# Side-chain preferences of a minibinder against a DUF86 protein

The target was a bacterial DUF86 domain-containing protein. Its binding site was a largely helical surface where nonpolar and aromatic side chains lay among charged ones.

Target sequence: MAKKRHLSVEDYLDHIEQAATLATGYVRDMTRRTFLDDRKTQPAVIYNIMIIGEAATQIINEYPDFVAAHPDIPWREMRGIRNRMAHGYYELDLTIIWDTVTTYLDRLILQIASAKNFSSSY

Starting minibinder, 67 residues: SELEELEKKMSPEARRVLAKAKAKTTPDMSAEEARDILFDVIRDMKEAGLSFEEKKQVMYASFLLLQ

In silico complex, binder last:
């Protein structure tokens, strides 16, 4: 088994920012109806939402002081995304994914960008 | 193939999750069936306790598999 790699908080934040940017881009010109019917777009969006949830979970576990310093970032909600996706309510899961992308991710991108500026000391 | 190259890099645990997903695919599967397989992969990765890097590998491989 390969050695477990330790990522910095900035590396995890980069993953969140990139995944949120891709997910919003994929659906920007869509409606809810077209998203629910689009076989190619659904996996791409789901992939990026999973990255957000997993990266946030790692930050919560590995960098609790950073989490405490950035209470404006929705850490619990991002971790909750992964948990909802894993519960097997397939029709509801796509609806939740659509709502997440269209309601929350644009603000999340700004929040993460701000946190990256503060995490960079020099 | 890109999928085959990814599989060579995977841990045995990650490959087992992907193999389970492969067993569910069919040539004529619907978008709904493909989506359901993807959600199964997400659950299976959590249950297998895969690392962050392993999860990224399996999810990308699943994306390639389901196109």
């Amino acid at each position: 088994m390969a050695k477990k790699r330790h990522l910095s908080v900035e590396d995890y934040l980069d993953h969140i920012e990139q995944a949120a940017t891709l997910a919003t881009g994929y659906v920007r010109d869509m409606t809810r109806r077209t998203f629910l019917d689009d076989r190619k777009t659904q996996p791409a969006v789901i992939y990026n939402i999973m990255i957000i949830g997993e990266a946030a979970t790692q930050i919560i576990n590995e960098y609790p002081d950073f989490v405490a310093a950035h209470p404006d970032i929705p850490w619990r909600e991002m971790r909750g995304i992964r948990n909802r996706m894993a519960h097997g309510y397939y029709e509801l899961d796509l609806t939740i994914i659509w709502d997440t992308v269209t309601t929350y991710l644009d603000r999340l991108i700004l929040q993460i960008a701000s946190a990256k500026n503060f995490s960079s000391s020099y | 193939s890109e999928l085959e190259e990814l599989e060579k890099k995977m841990s045995p645990e990650a490959r087992r999750v992907l193999a389970k997903a492969k067993a569910k695919t069919t040539p004529d599967m619907s978008a709904e069936e493909a989506r359901d397989i993807l959600f199964d992969v997400i659950r299976d990765m959590k249950e297998a306790g895969l690392s962050f890097e392993e999860k990224k590998q399996v999810m990308y491989a699943s994306f390639l598999l389901l196109q």

All structures and binding outcomes described here were computed from models of the complex, and none was measured. Each design carried one substitution in the binder and was compared with the template, the best design up to that point.

## Design 1: K46E

Binder K46, in helix 3, hydrogen-bonded to target N83 but lay near the positively charged target R82. Under the K46E variant, interaction with the target was predicted to be strongly favoured. The glutamate formed a salt bridge with R82, and binder Q67 gained a hydrogen bond to the target K40 backbone. Turning repulsion into attraction probably outweighed both the lost N83 bond and the proximity of the acidic target E54. This design became the template.

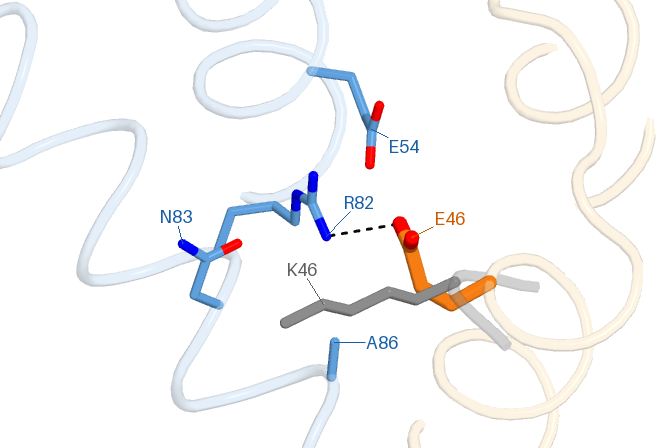
K46E beside target E54, R82, N83 and A86, with the old side chain in gray, the new in orange and target residues in blue. Dashes in these pictures mark polar contacts in a single prediction; the text counts only contacts that most of the models share.

## Design 2: A34Q

Binder A34, in helix 3, only grazed target R39. With A34Q, predicted affinity diminished relative to the template. The glutamine lay against R39 and hydrogen-bonded to its backbone, but binder R35 lost target Q42 and L94, and binder F39 lost target I46. Accommodating the longer side chain may have displaced these neighbours.

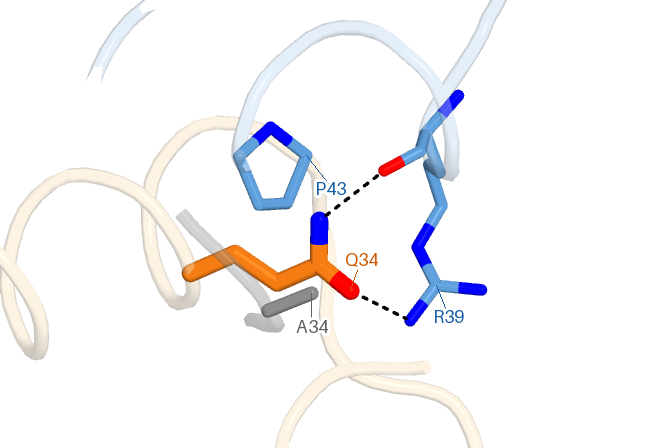
A34Q with target R39 and P43.

## Design 3: M59A

Binder M59, in helix 4, rested against target Y47 and M50. Following M59A, the modelled complex was more stable. Alanine still touched Y47, while binder M45 took up the contact with M50, so a small residue may have let the surfaces fit more comfortably. This design, carrying K46E and M59A, became the template.

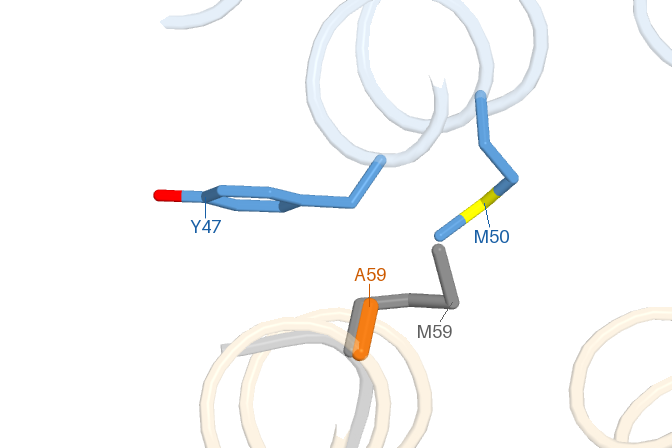
M59A with target Y47 and M50.

## Design 4: S51N

Binder S51 lay in a loop and had no persistent contact with the target. Under the S51N variant, the predicted interaction was essentially unaffected. Asparagine likewise found no lasting partner, which probably explained the indifference. The substitution was not carried forward.

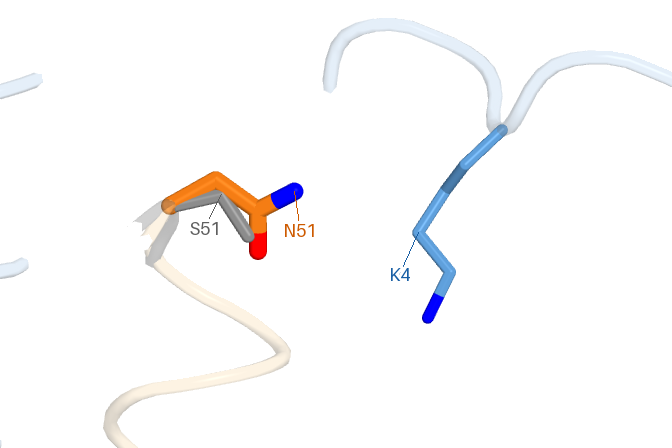
S51N with target K4.

## Design 5: F63I

Binder F63, in helix 4, lay against target A44 and Y47. With F63I, computed affinity fell far below that of the template. Isoleucine kept both partners, but Y47 now met binder L38, V41 and I42 and lost binder Y60, while binder R35 lost target Q42 and I46. Exchanging a flat ring for a branched side chain apparently rearranged the surrounding packing.

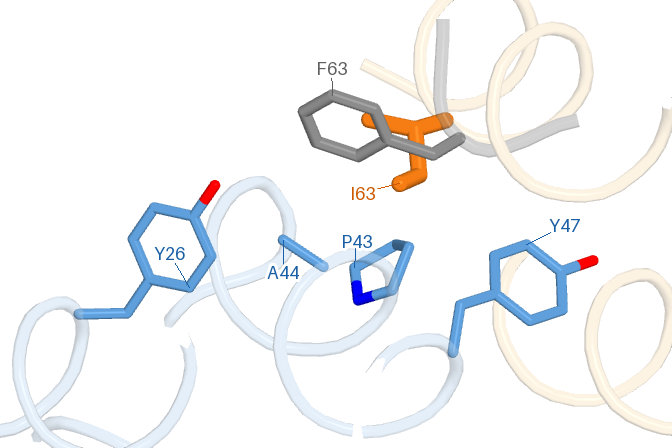
F63I with target Y26, P43, A44 and Y47.

## Design 6: F52E

Binder F52, in helix 4, sat among target L7, Y12, H15, E54, A55 and Q58. Following F52E, the complex was predicted to be far less stable. The binder could not be placed reliably, leaving its contacts unknown. Losing the ring's packing and bringing a negative charge near E54 were both plausible costs.

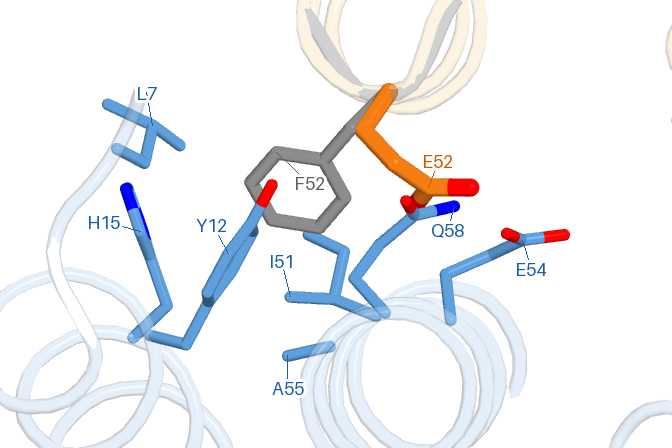
F52E laid onto the template's pose, with target L7, Y12, H15, E54 and Q58.

## Design 7: F52A

The same binder ring, which reached target Y12, H15 and their neighbours, was reduced to a methyl group. Under the F52A variant, interaction was predicted to be strongly disfavoured. No dependable binding arrangement emerged. Because alanine is uncharged, the result suggested that removing the ring was damaging in itself.

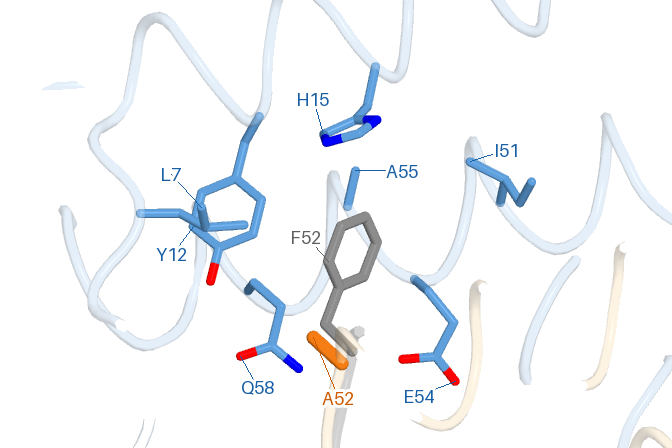
F52A laid onto the template's pose, with target L7, Y12, H15, I51 and A55.

## Design 8: L66A

Binder L66, in helix 4, touched target P43 and hydrogen-bonded through its backbone to target R39. With L66A, predicted affinity dropped sharply from that of the template. Alanine still met P43, but the R39 bond disappeared, as did the bonds between binder Q67 and target K40. Leucine's bulk may have positioned the end of the chain for these interactions.

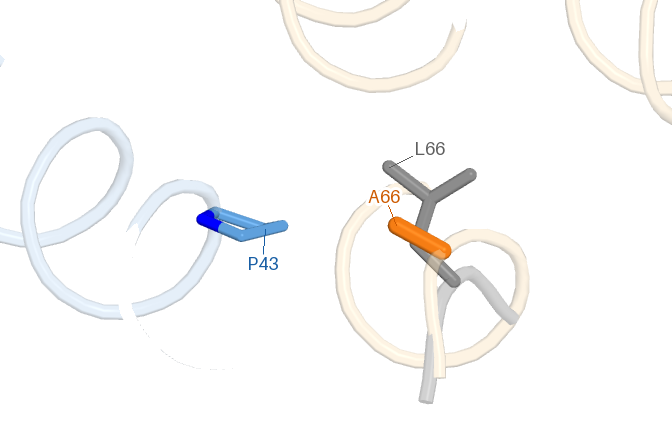
L66A with target P43.

## Design 9: F52H

Histidine replaced binder F52 in the patch around target L7, Y12 and H15. Following F52H, the computed complex was much less stable, and the binder's placement was uncertain. A smaller, more polar ring seemed a poor substitute, which, together with the glutamate and alanine results, pointed to a need for hydrophobic bulk.

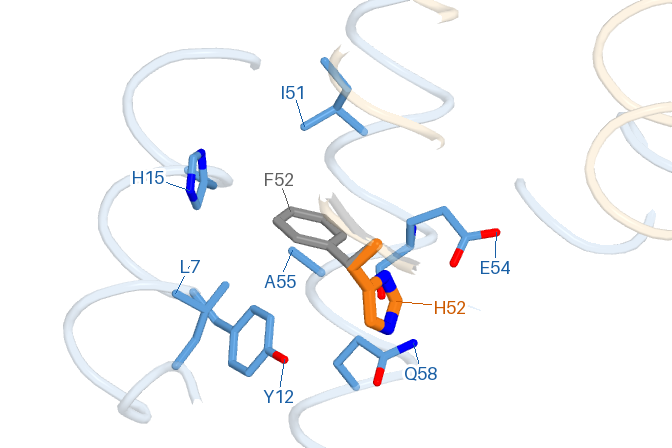
F52H laid onto the template's pose, with target L7, Y12, H15, E54 and A55.

## Design 10: R35I

Binder R35, in helix 3, hydrogen-bonded to target Q42 and lay along target I46 and L94. Under the R35I variant, interaction was predicted to be disfavoured. Isoleucine touched those residues and target P43 but made no hydrogen bond, and binder L66 lost contact with P43. Nonpolar packing apparently could not make up for arginine's polar tip.

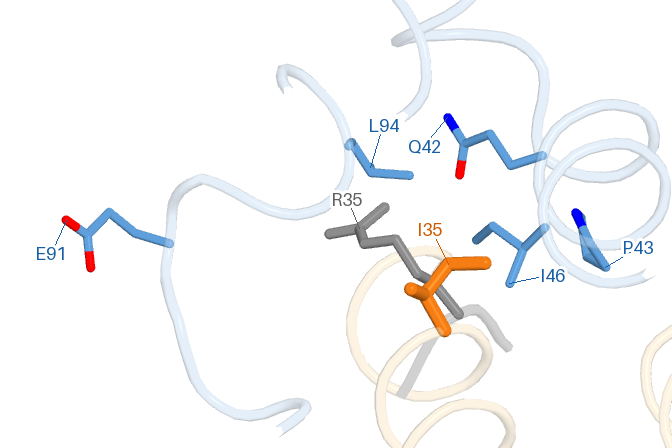
R35I with target Q42, P43, I46, E91 and L94.

## Design 11: Q67D

The binder's last residue, Q67, hydrogen-bonded with target K40, using the backbones of both chains. With Q67D, expected affinity was greatly diminished against the template. Aspartate scarcely reached K40 despite their opposite charges, perhaps because it was too short. Binder R35 and L66 also lost their hydrogen bonds to the target, and binder F63 left target Y47.

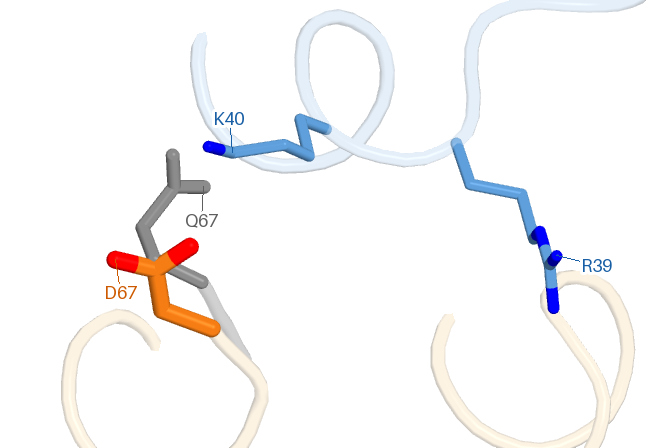
Q67D with target R39 and K40.

## Design 12: F39P

Binder F39, within helix 3, contacted target I46 and M85. Following F39P, the modelled complex was far less stable and had no trustworthy geometry. Proline lacks the amide hydrogen needed for helical bonding, so it may have distorted the helix as well as removing the ring.

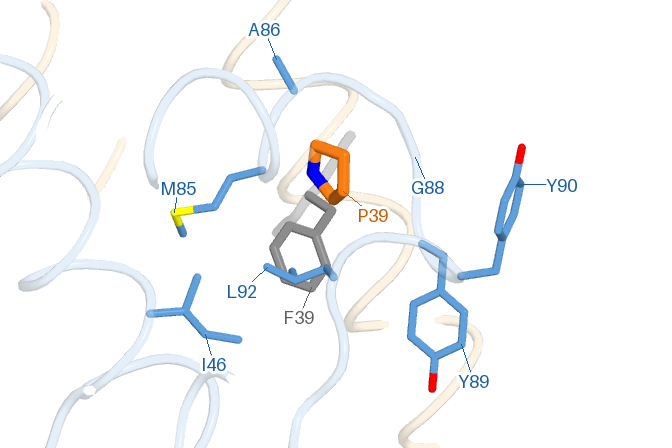
F39P with target I46, M85, A86, Y90 and L92.

## Design 13: M29Y

Binder M29, in a loop, leaned on target R39 and hydrogen-bonded to it through the binder backbone. Under the M29Y variant, the computed interaction was heavily disfavoured. Tyrosine kept the contact without the bond, and binder R35 lost its bond to target Q42. The stiff ring possibly shifted a loop that flexible methionine had suited.

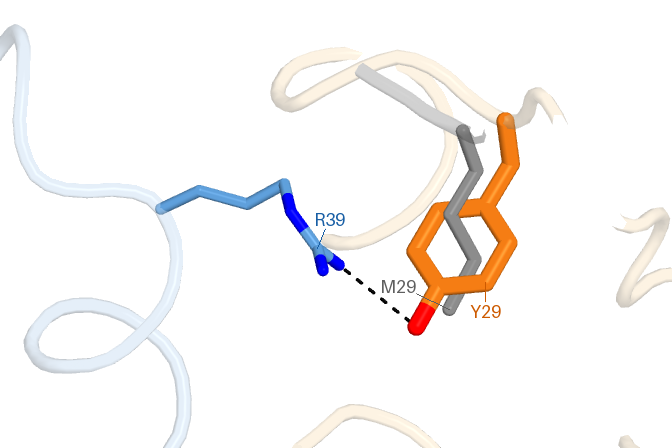
M29Y with target R39.

## Design 14: L66W

Tryptophan replaced binder L66, the partner of target R39 and P43. With L66W, predicted affinity was far lower than the template's. The new residue lost both partners and only brushed target Y47. Binder Q67 no longer bonded to target K40, although binder E53 gained contact with target R5. Taken with L66A, this suggested that both larger and smaller side chains misaligned the terminus.

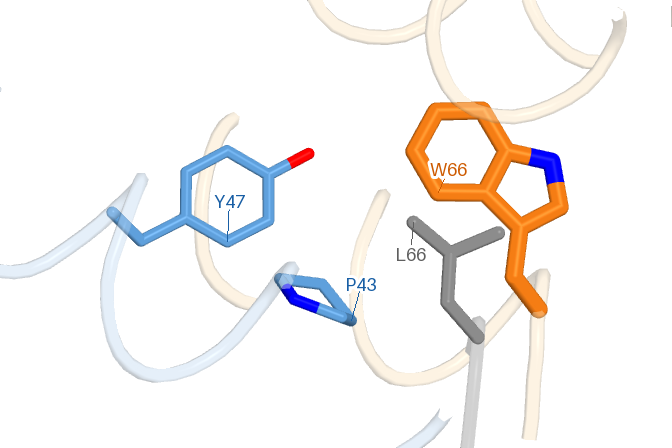
L66W with target P43 and Y47.

## Design 15: Y60R

Binder Y60, in helix 4, rested on target Y47. Following Y60R, the complex was expected to be much less stable. Arginine still met Y47, but binder R35 lost its bond to target Q42, and the binder Q67 backbone lost its bond to target K40. Aromatic packing may have mattered, although the local contacts did not explain so large an effect.

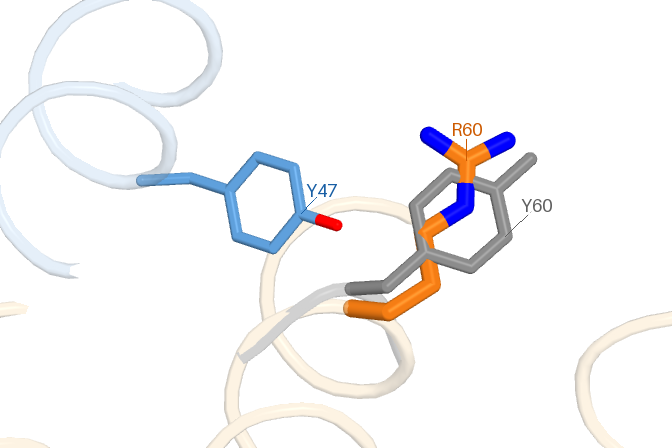
Y60R with target Y47.

## Design 16: L38K

Binder L38, in helix 3, nestled against target P43 and I46. Under the L38K variant, interaction was predicted to be strongly disfavoured. The binder's position could not be assigned with confidence. Burying a charge against these nonpolar residues was the likely penalty.

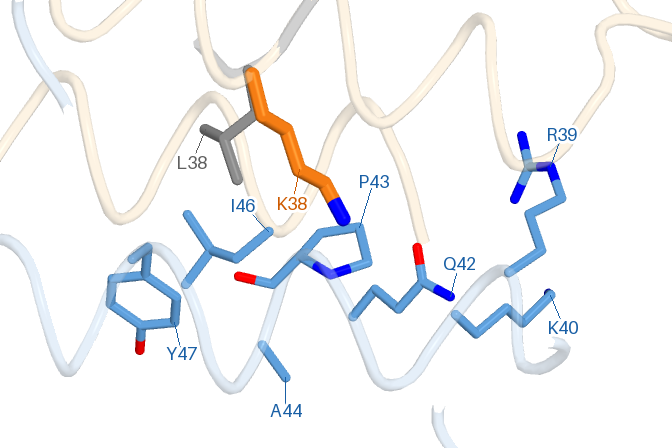
L38K laid onto the template's pose, with target R39, Q42, P43, I46 and Y47.

## Design 17: F39L

Leucine replaced binder F39 beside target I46 and M85. With F39L, modelled affinity fell steeply relative to the template. The side chain met target L92 instead, while binder L66 lost its target contacts and binder Q67 lost its backbone bond to target K40. Since leucine suits helices, the size and shape of phenylalanine probably mattered here.

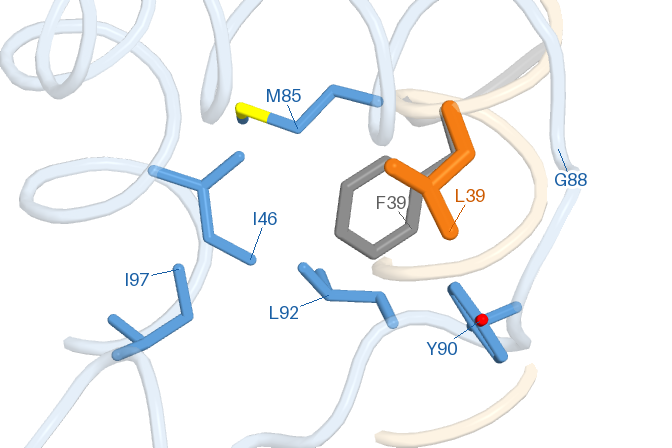
F39L with target I46, M85, G88, Y90, L92 and I97.

## What the predictions favoured

The best of the series was design 3, which combined K46E and M59A and was predicted to bind far better than the starting minibinder. Its interface was modelled with confidence.

Final sequence: SELEELEKKMSPEARRVLAKAKAKTTPDMSAEEARDILFDVIRDMEEAGLSFEEKKQVAYASFLLLQ

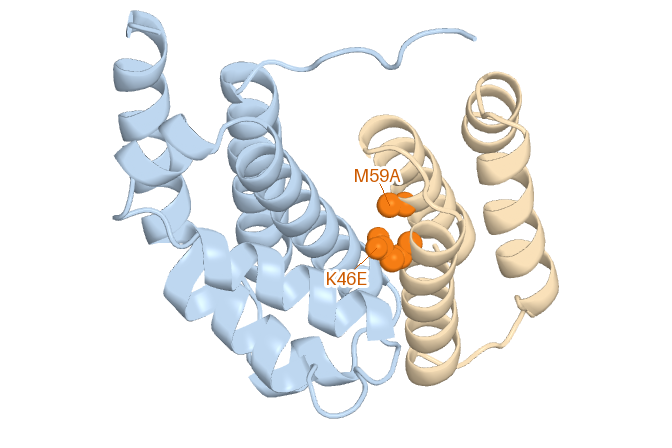
The whole final complex, with the target in pale blue, the binder in pale orange and the side chains that differ from the start as orange spheres.

The predictions favoured a hydrophobic face on binder helices 3 and 4. It comprised phenylalanine at 52 against target L7, Y12 and H15, phenylalanine at 39 against target I46 and M85, and leucine at 38 against target P43 and I46. Around target Y47, aromatic residues were preferred at binder positions 60 and 63, with a small alanine at 59.

Among polar contacts, the models favoured glutamate at binder position 46, opposite target R82, and arginine at 35, bonded to target Q42. Binder M29, L66 and Q67 supplied hydrogen bonds to target R39 and K40, and even those made through the backbone appeared to depend on the side chain. Binder loop position 51 tolerated another small polar residue.

The predictions argued against a positive charge facing target R82, charges in nonpolar patches, proline within helix 3 and replacement of the interface aromatics. They also disfavoured extra bulk at binder positions 29 and 34, a much larger or smaller residue at 66, and aspartate at 67. Keeping or adding a local contact was often insufficient when contacts elsewhere were lost.